Researcher: This site mixes exposed aromatic and aliphatic side chains with polar and positively charged ones, so a binder has to cover greasy patches without stranding groups that need hydrogen bonds. The target is an HGH1 N-terminal domain-containing protein from Araneus ventricosus.

Its sequence is: MLSFSELSATEEGLNQIVTFQKYVPFLVKYIEESEANENALTLAHKCLINISTSQEGASAILNSKEDLILHLLNKICDTDYKFLDYCCYILSNLATFNGILKQKDFTSDETLQDKLLKCFLSSEQETRDKYKFLALYFATISGYPDRRRYVYLLV

The starting minibinder, of 87 residues, is: MSQESKIDFFEIVGLLIIARFPHSEEARERVRELLKSSPDLSKEYVKRIERILDGIESGRPGSEEIIDDFDELLEKARNFKITVELD

Computed backbone of the complex, before any changes:
């Protein structure tokens, strides 16, 4: 993990990880299914955040699991989730790439989207600070023609 | 631009999209607060943000000019990615 995480922190290391693609599906499965210790999960999330900053890294992540966006959204609905901010960072980076259109329709759960939008717009600073990283997710999703109606209507 | 300012810019872009809808006064107030607290934001971005706010407040949130300004800010925001230190 440490050598893997060190590689993902640089452009050169990210290129090696994405080129070998086998590490990305492992990291995605790890954070979704693992009950591993907190340190290992922290590192896996941080690696995915840094990998998700490039088109190649984001494509590898999105291609590894077709319902990943919906999974991340469900995780962050818990305002006390210990990896909430890391999940929001991954989601924000991924949302800016066209590959997100290949994900299962993650906006179909209107209750989920409305809850997250209310957290983002909360009058309580503590809640806003937790969810402010969803700004780019909402801005990006509202730019897609078939998703724009859902985001605007839920406000 | 500092990382904190990039995060503020991201929040502003999201709030501006939402500010076009009913009950948007809080979103517009939040944008203005962020502009004041983020002094190292690019002057060009601040200028576009202020044009969008003025258009919304003057009742023209769907004008072609405002839509173009939204599209430009969104494209700029898509180039700013979040990174974290691993150690």
């Amino acid at each position: 993990m440490l050598s893997f995480s060190e590689l993902s922190a640089t452009e050169e290391g990210l290129n090696q990880i994405v080129t070998f693609q086998k590490y990305v599906p492992f990291l995605v499965k790890y954070i979704e299914e693992s009950e591993a210790n907190e340190n290992a999960l922290t590192l896996a999330h941080k690696c995915l955040i840094n990998i998700s900053t490039s088109q190649e890294g984001a494509s590898a992540i999105l291609n590894s699991k077709e319902d990943l966006i919906l999974h991340l959204l469900n995780k962050i609905c818990d305002t006390d989730y210990k990896f909430l901010d890391y999940c929001c960072y991954i989601l924000s980076n991924l949302a800016t790439f066209n590959g997100i259109l290949k994900q299962k329709d993650f906006t179909s759960d209107e209750t989920l989207q409305d809850k997250l939008l209310k957290c983002f717009l909360s009058s309580e600073q503590e809640t806003r600070d937790k969810y402010k990283f969803l700004a780019l997710y909402f801005a990006t999703i509202s730019g897609y023609p078939d998703r724009r109606r859902y985001v605007y209507l839920l406000v | 631009m500092s990382q904190e300012s990039k995060i503020d810019f991201f929040e502003i872009v999201g709030l501006l999209i939402i500010a076009r809808f009913p009950h948007s006064e809080e979103a517009r107030e939040r944008v203005r607060e962020l502009l004041k607290s983020s002094p190292d934001l690019s002057k060009e971005y601040v200028k576009r943000i202020e044009r969008i706010l003025d258009g919304i407040e003057s009742g023209r949130p769907g004008s072609e000019e405002i839509i173009d300004d939204f599209d430009e800010l969104l494209e700029k925001a898509r180039n700013f990615k979040i990174t974290v230190e691993l150690d």

How do they meet?

Modeller: All structures and changes in binding here are computed predictions, with nothing measured at the bench. The binder's first helix lies against the target's F120, F133 and A139. Its fourth helix reaches target T96, and the tail beyond runs past target N93, N50 and K46. Each step is compared with the baseline, the best design so far.

Researcher: Binder L15, in the first helix, rests on target F120. What does L15W do?

Modeller: The modelled interaction gets weaker, so leucine stays. Tryptophan touches target F120 and R128, and binder E26 forms a salt bridge with R128, but the binder shifts and its I7 leaves target K132. The bulky ring probably disturbs how the helix sits.

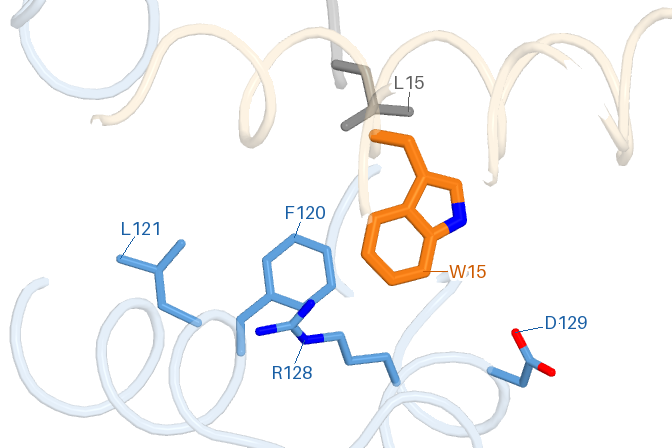
L15W, with the old side chain in gray, the new in orange, and target F120, L121, R128 and D129 in blue. These views use one predicted model apiece and draw its polar contacts as dashes; the description keeps to bonds found in a majority of the models.

Researcher: And L86I, where the tail's leucine touches target S5, A9 and K46?

Modeller: Predicted binding is essentially unchanged, and the baseline stands. Isoleucine keeps target K46 and trades the other partners for C47, apparently an even exchange.

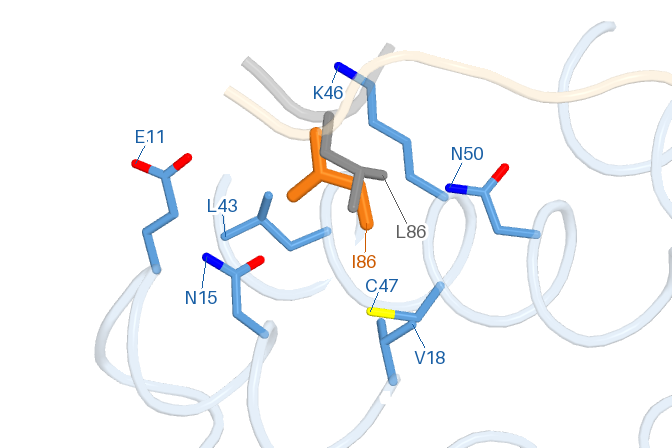
L86I near target L43, K46, C47 and N50.

Researcher: Take G14A, K81G, I82F and V84I together. Binder G14 grazes target F120, A135 and A139. In the tail, K81 lies against target T53, N93, T96 and F97, I82 against Y89, and V84 against K46, I49 and Y89.

Modeller: That is a large predicted loss, and the set is discarded. The binder has no reliable placement, so new contacts cannot be read. Glycine removes lysine's packing surface and may loosen the tail, but no substitution is isolated.

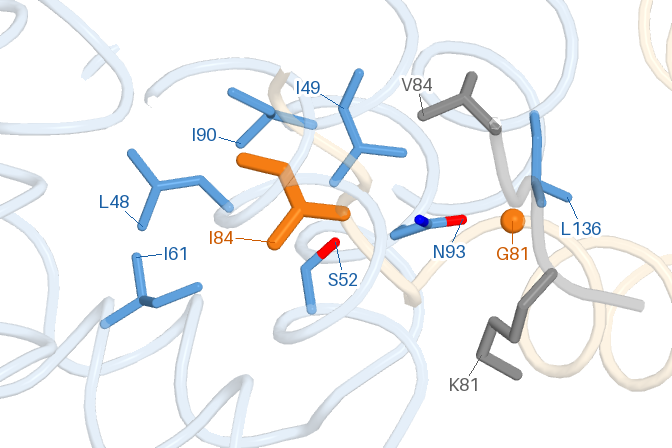
V84I and K81G laid onto the earlier pose, with target I49, S52, I90 and N93.

Researcher: What about A77V with K81N? Binder A77, in the fourth helix, only brushes target L136, while K81 has the partners just described.

Modeller: The pair is predicted to bind worse and is dropped. Its position is uncertain. Asparagine may be too short to replace lysine, or valine may suit the helix less well than alanine.

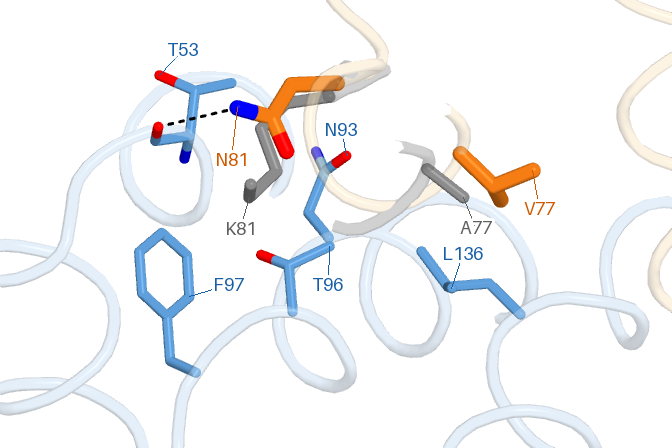
K81N and A77V with target T53, N93, T96, F97 and L136.

Researcher: Suppose K81I comes with I82V. Besides touching target Y89, binder I82 hydrogen-bonds through its backbone to target N93.

Modeller: The modelled interface deteriorates sharply, and neither is kept. No dependable arrangement emerges. Both side chains become shorter, so lost reach is a plausible cause.

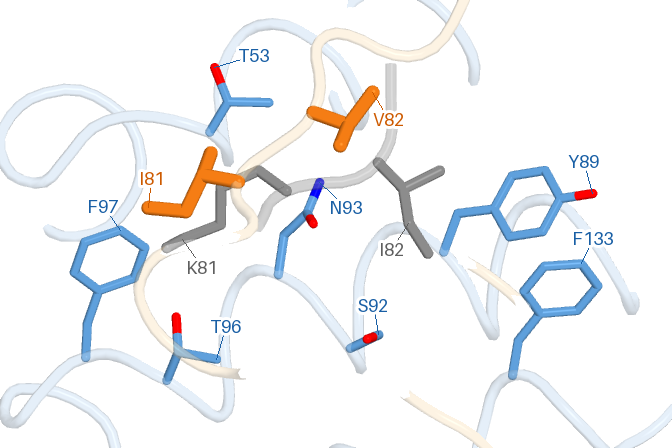
I82V and K81I laid onto the earlier pose, near target Y89, N93, T96 and F97.

Researcher: Next come I18L, R30E, L74V and L86I. Binder I18 nestles among target L117, F120, L121 and V155, and binder R30 sits near the like-charged target R128. L74 rests on target A139, and L86 on target S5, A9 and K46.

Modeller: These are predicted to destabilize the complex, so the baseline holds. The binder moves, its L18 and E30 find no lasting partners, V74 makes only glancing contact, and I86 meets target K46 and C47. Binder I7, E11 and I17 lose contacts too. Unseating the first helix probably outweighs any relief of charge repulsion.

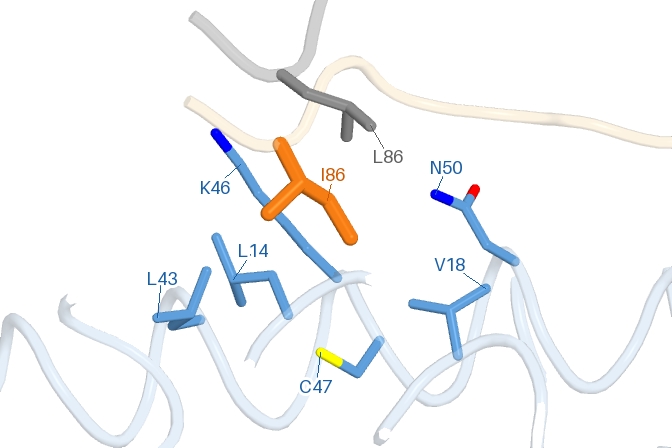
L86I with target L43, K46 and C47, the old binder laid onto the new pose.

Researcher: How about G14V, I18A, E26D and K81V? Binder E26 just skims target L121, while G14 and I18 face target F120 and K81 lies on target T96 and its neighbours.

Modeller: The modelled interaction gets much weaker, and all are rejected. Without a trustworthy placement, I can only suggest that alanine underfills the hydrophobic patch or valine crowds the space glycine leaves.

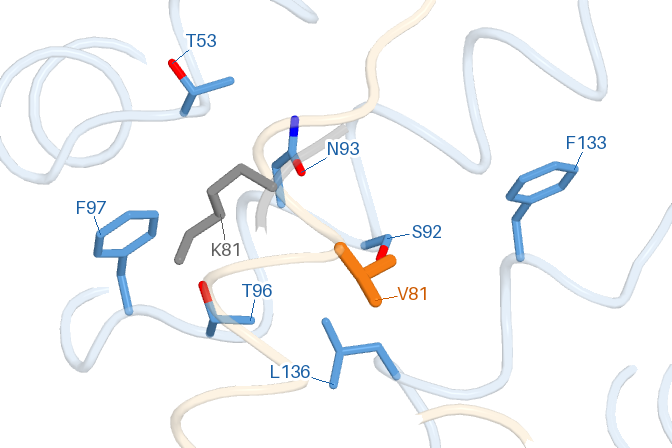
K81V laid onto the earlier pose, among target T53, N93, T96 and F97.

Researcher: Binder R78 leans on target T96, as K81 does, and hydrogen-bonds to its backbone. What follows from R78P with K81G?

Modeller: A large predicted loss, so both original residues stay. The complex has no well-defined geometry. Proline cannot donate that hydrogen bond, and both replacements could unravel the end of the fourth helix.

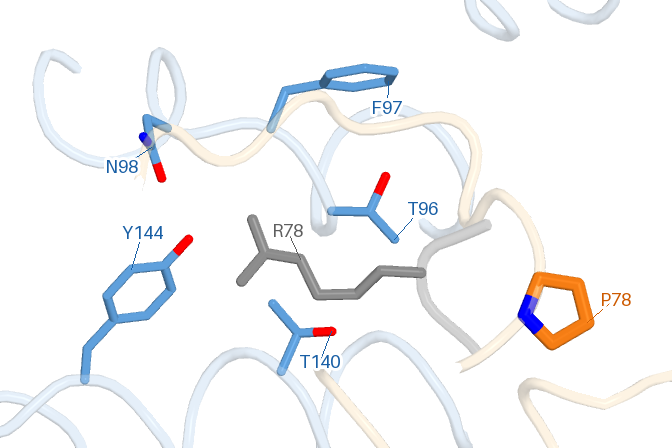
R78P laid onto the earlier pose, beside target T96, F97 and N98.

Researcher: Back at binder L15, on target F120, what does L15M do?

Modeller: It is predicted to bind about as well, and the baseline keeps leucine. Methionine also rests on F120. Its flexible chain seems to fit where tryptophan's rigid bulk forces a shift.

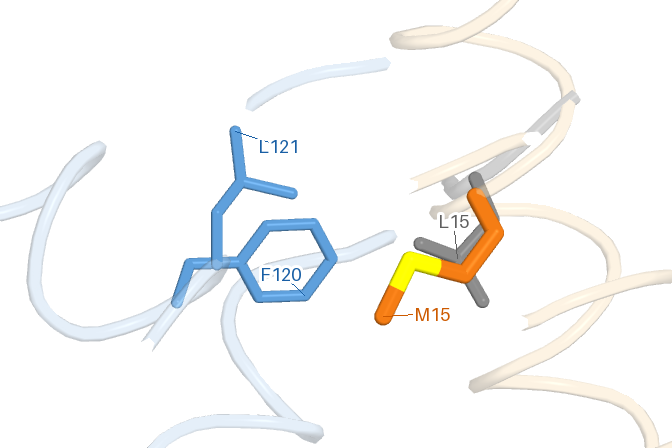
L15M beside target F120 and L121.

Researcher: Consider I18K, E26S, L74Y and E85Y. Binder I18 occupies the hydrophobic patch, E26 skims target L121, L74 meets target A139, and E85's backbone hydrogen-bonds to target K46.

Modeller: The modelled interface deteriorates, and nothing carries forward. The new contacts are uncertain. Burying lysine's charge among leucines and a phenylalanine could be costly, though the other substitutions may contribute.

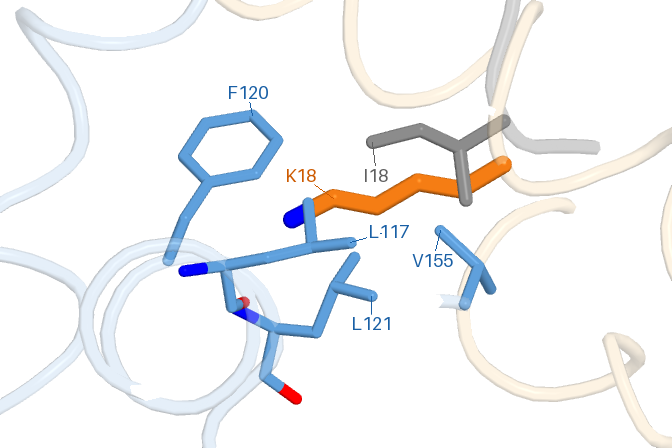
I18K laid onto the earlier pose, among target L117, F120, L121 and V155.

Researcher: And L15Y with V84P? Binder L15 touches target F120, while V84 adds a backbone hydrogen bond with target N50 to its side-chain contacts.

Modeller: This variant is predicted to bind far worse and is set aside. It cannot be placed with confidence. Proline lacks an amide hydrogen and restricts the backbone, which may break the link to N50. Tyrosine may also be too bulky.

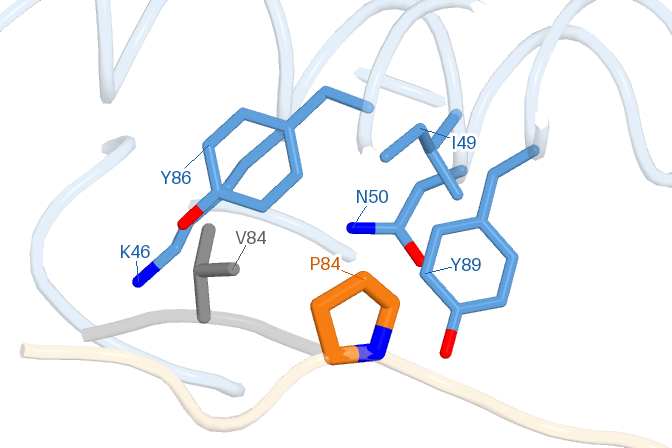
V84P with target K46, I49, N50, Y86 and Y89.

Researcher: What of I7F with V84I? Binder I7 lies against target K132 and F133, and V84 against target K46, I49 and Y89.

Modeller: The modelled interaction gets stronger, and this becomes the baseline. F7 rests on target F133. I84 keeps target K46, I49 and the N50 bond, and meets Y86 in place of Y89. Binder F21 gains target R148, while binder L74 eases off target A139. The larger hydrophobic groups may fill space better, but their contributions cannot be separated.

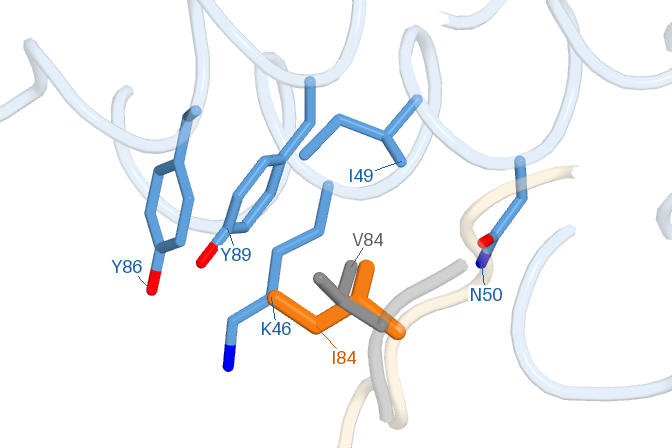
V84I with target K46, I49, N50, Y86 and Y89.

Researcher: On that baseline, binder E11 lies along target K132, and binder T83 grazes target N50 and T53. How do E11Q and T83K fare?

Modeller: They bring a predicted loss and are not adopted. Q11 still touches K132 and K83 brushes N50. Binder L86 gains target C47, but F21 loses target R148 and I82 loses target F133. Removing a negative charge and adding a positive one may be unfavorable near the target's lysines.

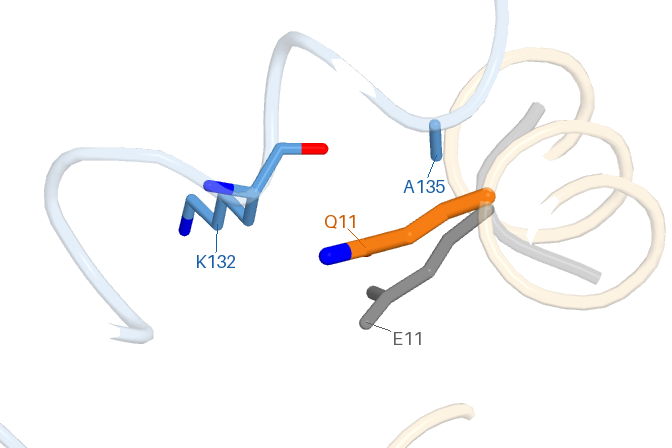
Binder E11Q beside target K132 and A135.

Researcher: Now F10I, F21S, L34I and D87N. Binder F10 touches target F133, and F21 touches target R148 and Y152. Binder L34 and D87 have no consistent target partners.

Modeller: The modelled interface improves, and all four enter the baseline. I10 settles on target L136, S21 only brushes Y152, N87 grazes target E11 and L14, and I34 stays out of contact. Binder L86 picks up target C47. Smaller side chains may let the first helix sit better, but the contacts offer no clear explanation.

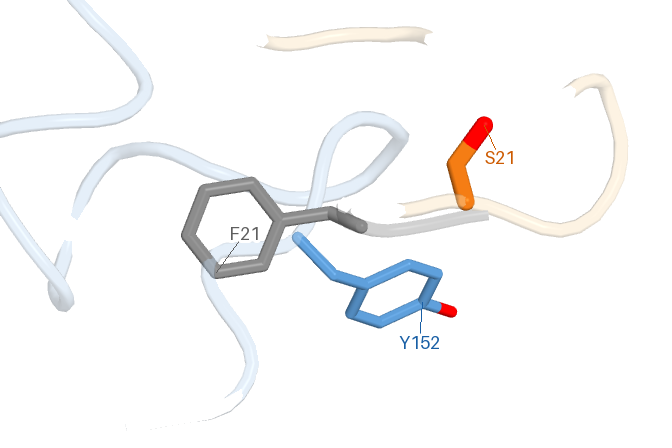
F21S beside target Y152, the old binder laid onto the new pose.

Researcher: What about I18W, R20F, L74V and I82Q? Binder I18 contacts target L117, F120 and L121, and I82 contacts target Y89, F133 and N93. R20 lightly touches the target's C-terminal loop, and L74 its L136 and A139.

Modeller: They are predicted to destabilize the complex severely, leaving the baseline as it is. The binder shifts: W18 meets target Q113 and L117, F20 target V151, and V74 target S142, while Q82 disengages. Binder D71 gains a salt bridge to target R148, but E11, R78 and K81 lose packing. Tryptophan may overfill its patch, and glutamine may be too polar for the aromatic surface.

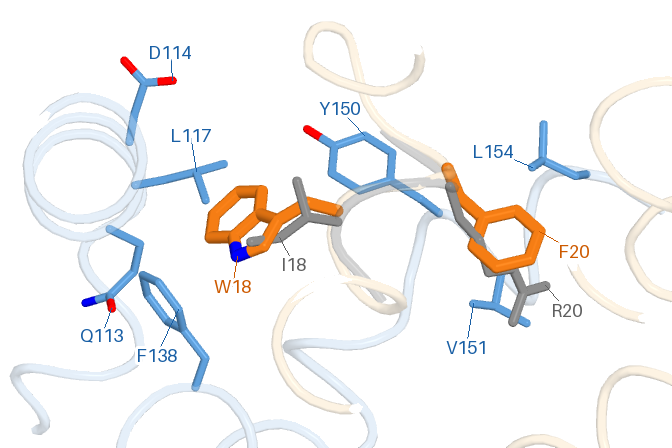
I18W and R20F with target Q113, L117, F138 and V151, the old binder laid onto the new pose.

Researcher: Binder F70, in the fourth helix, has no persistent contact with the target. What happens with F70I?

Modeller: There is a predicted gain, and it joins the baseline. I70 makes no lasting contact either, yet binder H23 now rests on target L117, and binder R30 touches target S123 and hydrogen-bonds to the backbone of S122. The effect looks indirect, perhaps through repacking within the binder.

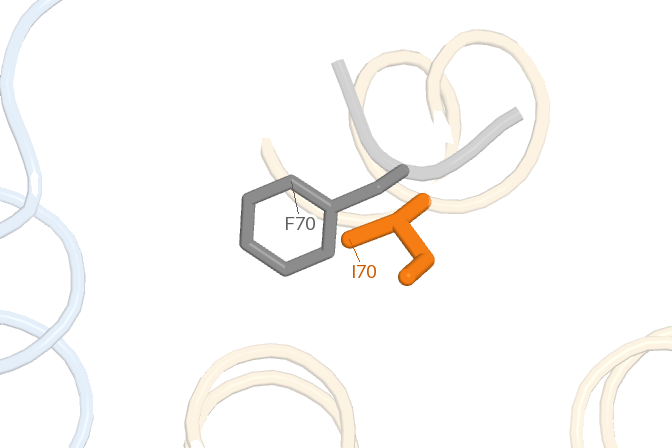
F70I, with no target residue close enough to be drawn.

Researcher: And I17V, R30T, R78Y and T83L? Binder I17 sits on target A139, and T83 skims target I49, N50 and T53. R30 hydrogen-bonds to the target backbone at L121 and S122, and R78 at T96.

Modeller: The combination is predicted to bind much worse and is discarded. Its placement is unresolved. Neither threonine nor tyrosine is likely to reproduce arginine's bonds to the backbone, though the other substitutions could matter too.

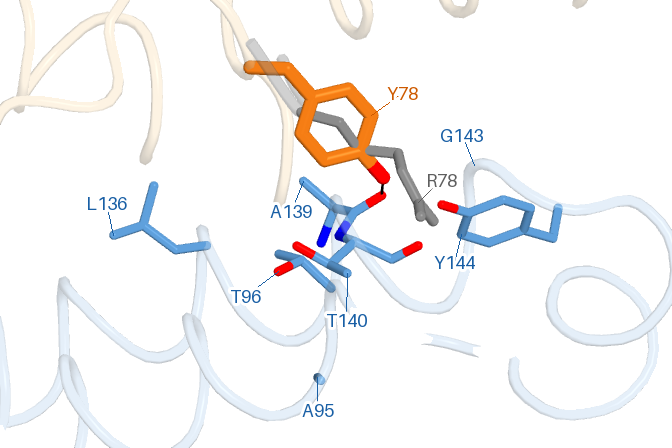
R78Y near target A95, T96, T140 and Y144.

Researcher: Which design comes out best overall?

Modeller: The one carrying I7F, F10I, F21S, L34I, F70I, V84I and D87N. It is predicted to bind far better than the start, with a confidently modelled interface.

Its sequence is: MSQESKFDFIEIVGLLIIARSPHSEEARERVREILKSSPDLSKEYVKRIERILDGIESGRPGSEEIIDDIDELLEKARNFKITIELN

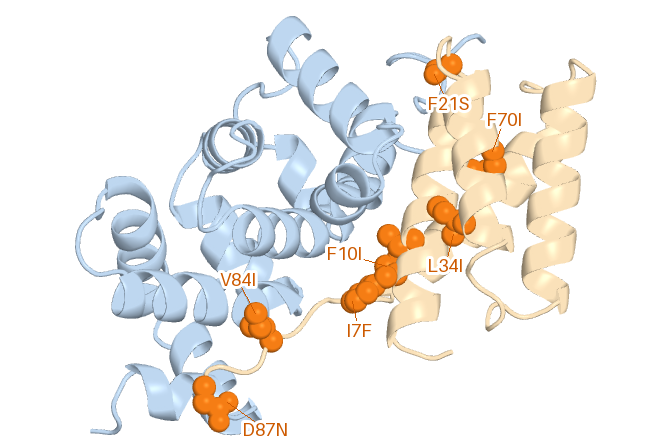
The whole final complex, with the target pale blue, the binder pale orange and side chains that differ from the start as orange spheres.

Researcher: So what does this target want from a binder?

Modeller: The predictions favor a hydrophobic face on the first helix, with binder F7, I10, L15 and I17 on target F133, L136, F120 and A139 respectively, and I18 among target L117, F120, L121 and F138. Position 15 accepts leucine or methionine. Around that face, they favor binder E11 beside target K132, E33 paired with target R128, and arginines at 30 and 78 bonding to the target backbone. Away from the interface, isoleucine is preferred to phenylalanine at 70.

In the tail, they favor a long lysine at 81, isoleucines at 82 and 84, leucine or isoleucine at 86, and a backbone free to hydrogen-bond with target N93, N50 and K46.

They disfavor tryptophan at 15. Less certainly, since these substitutions only occur alongside others, they also argue against proline at 78 or 84 and against replacing binder I18, K81 or I82.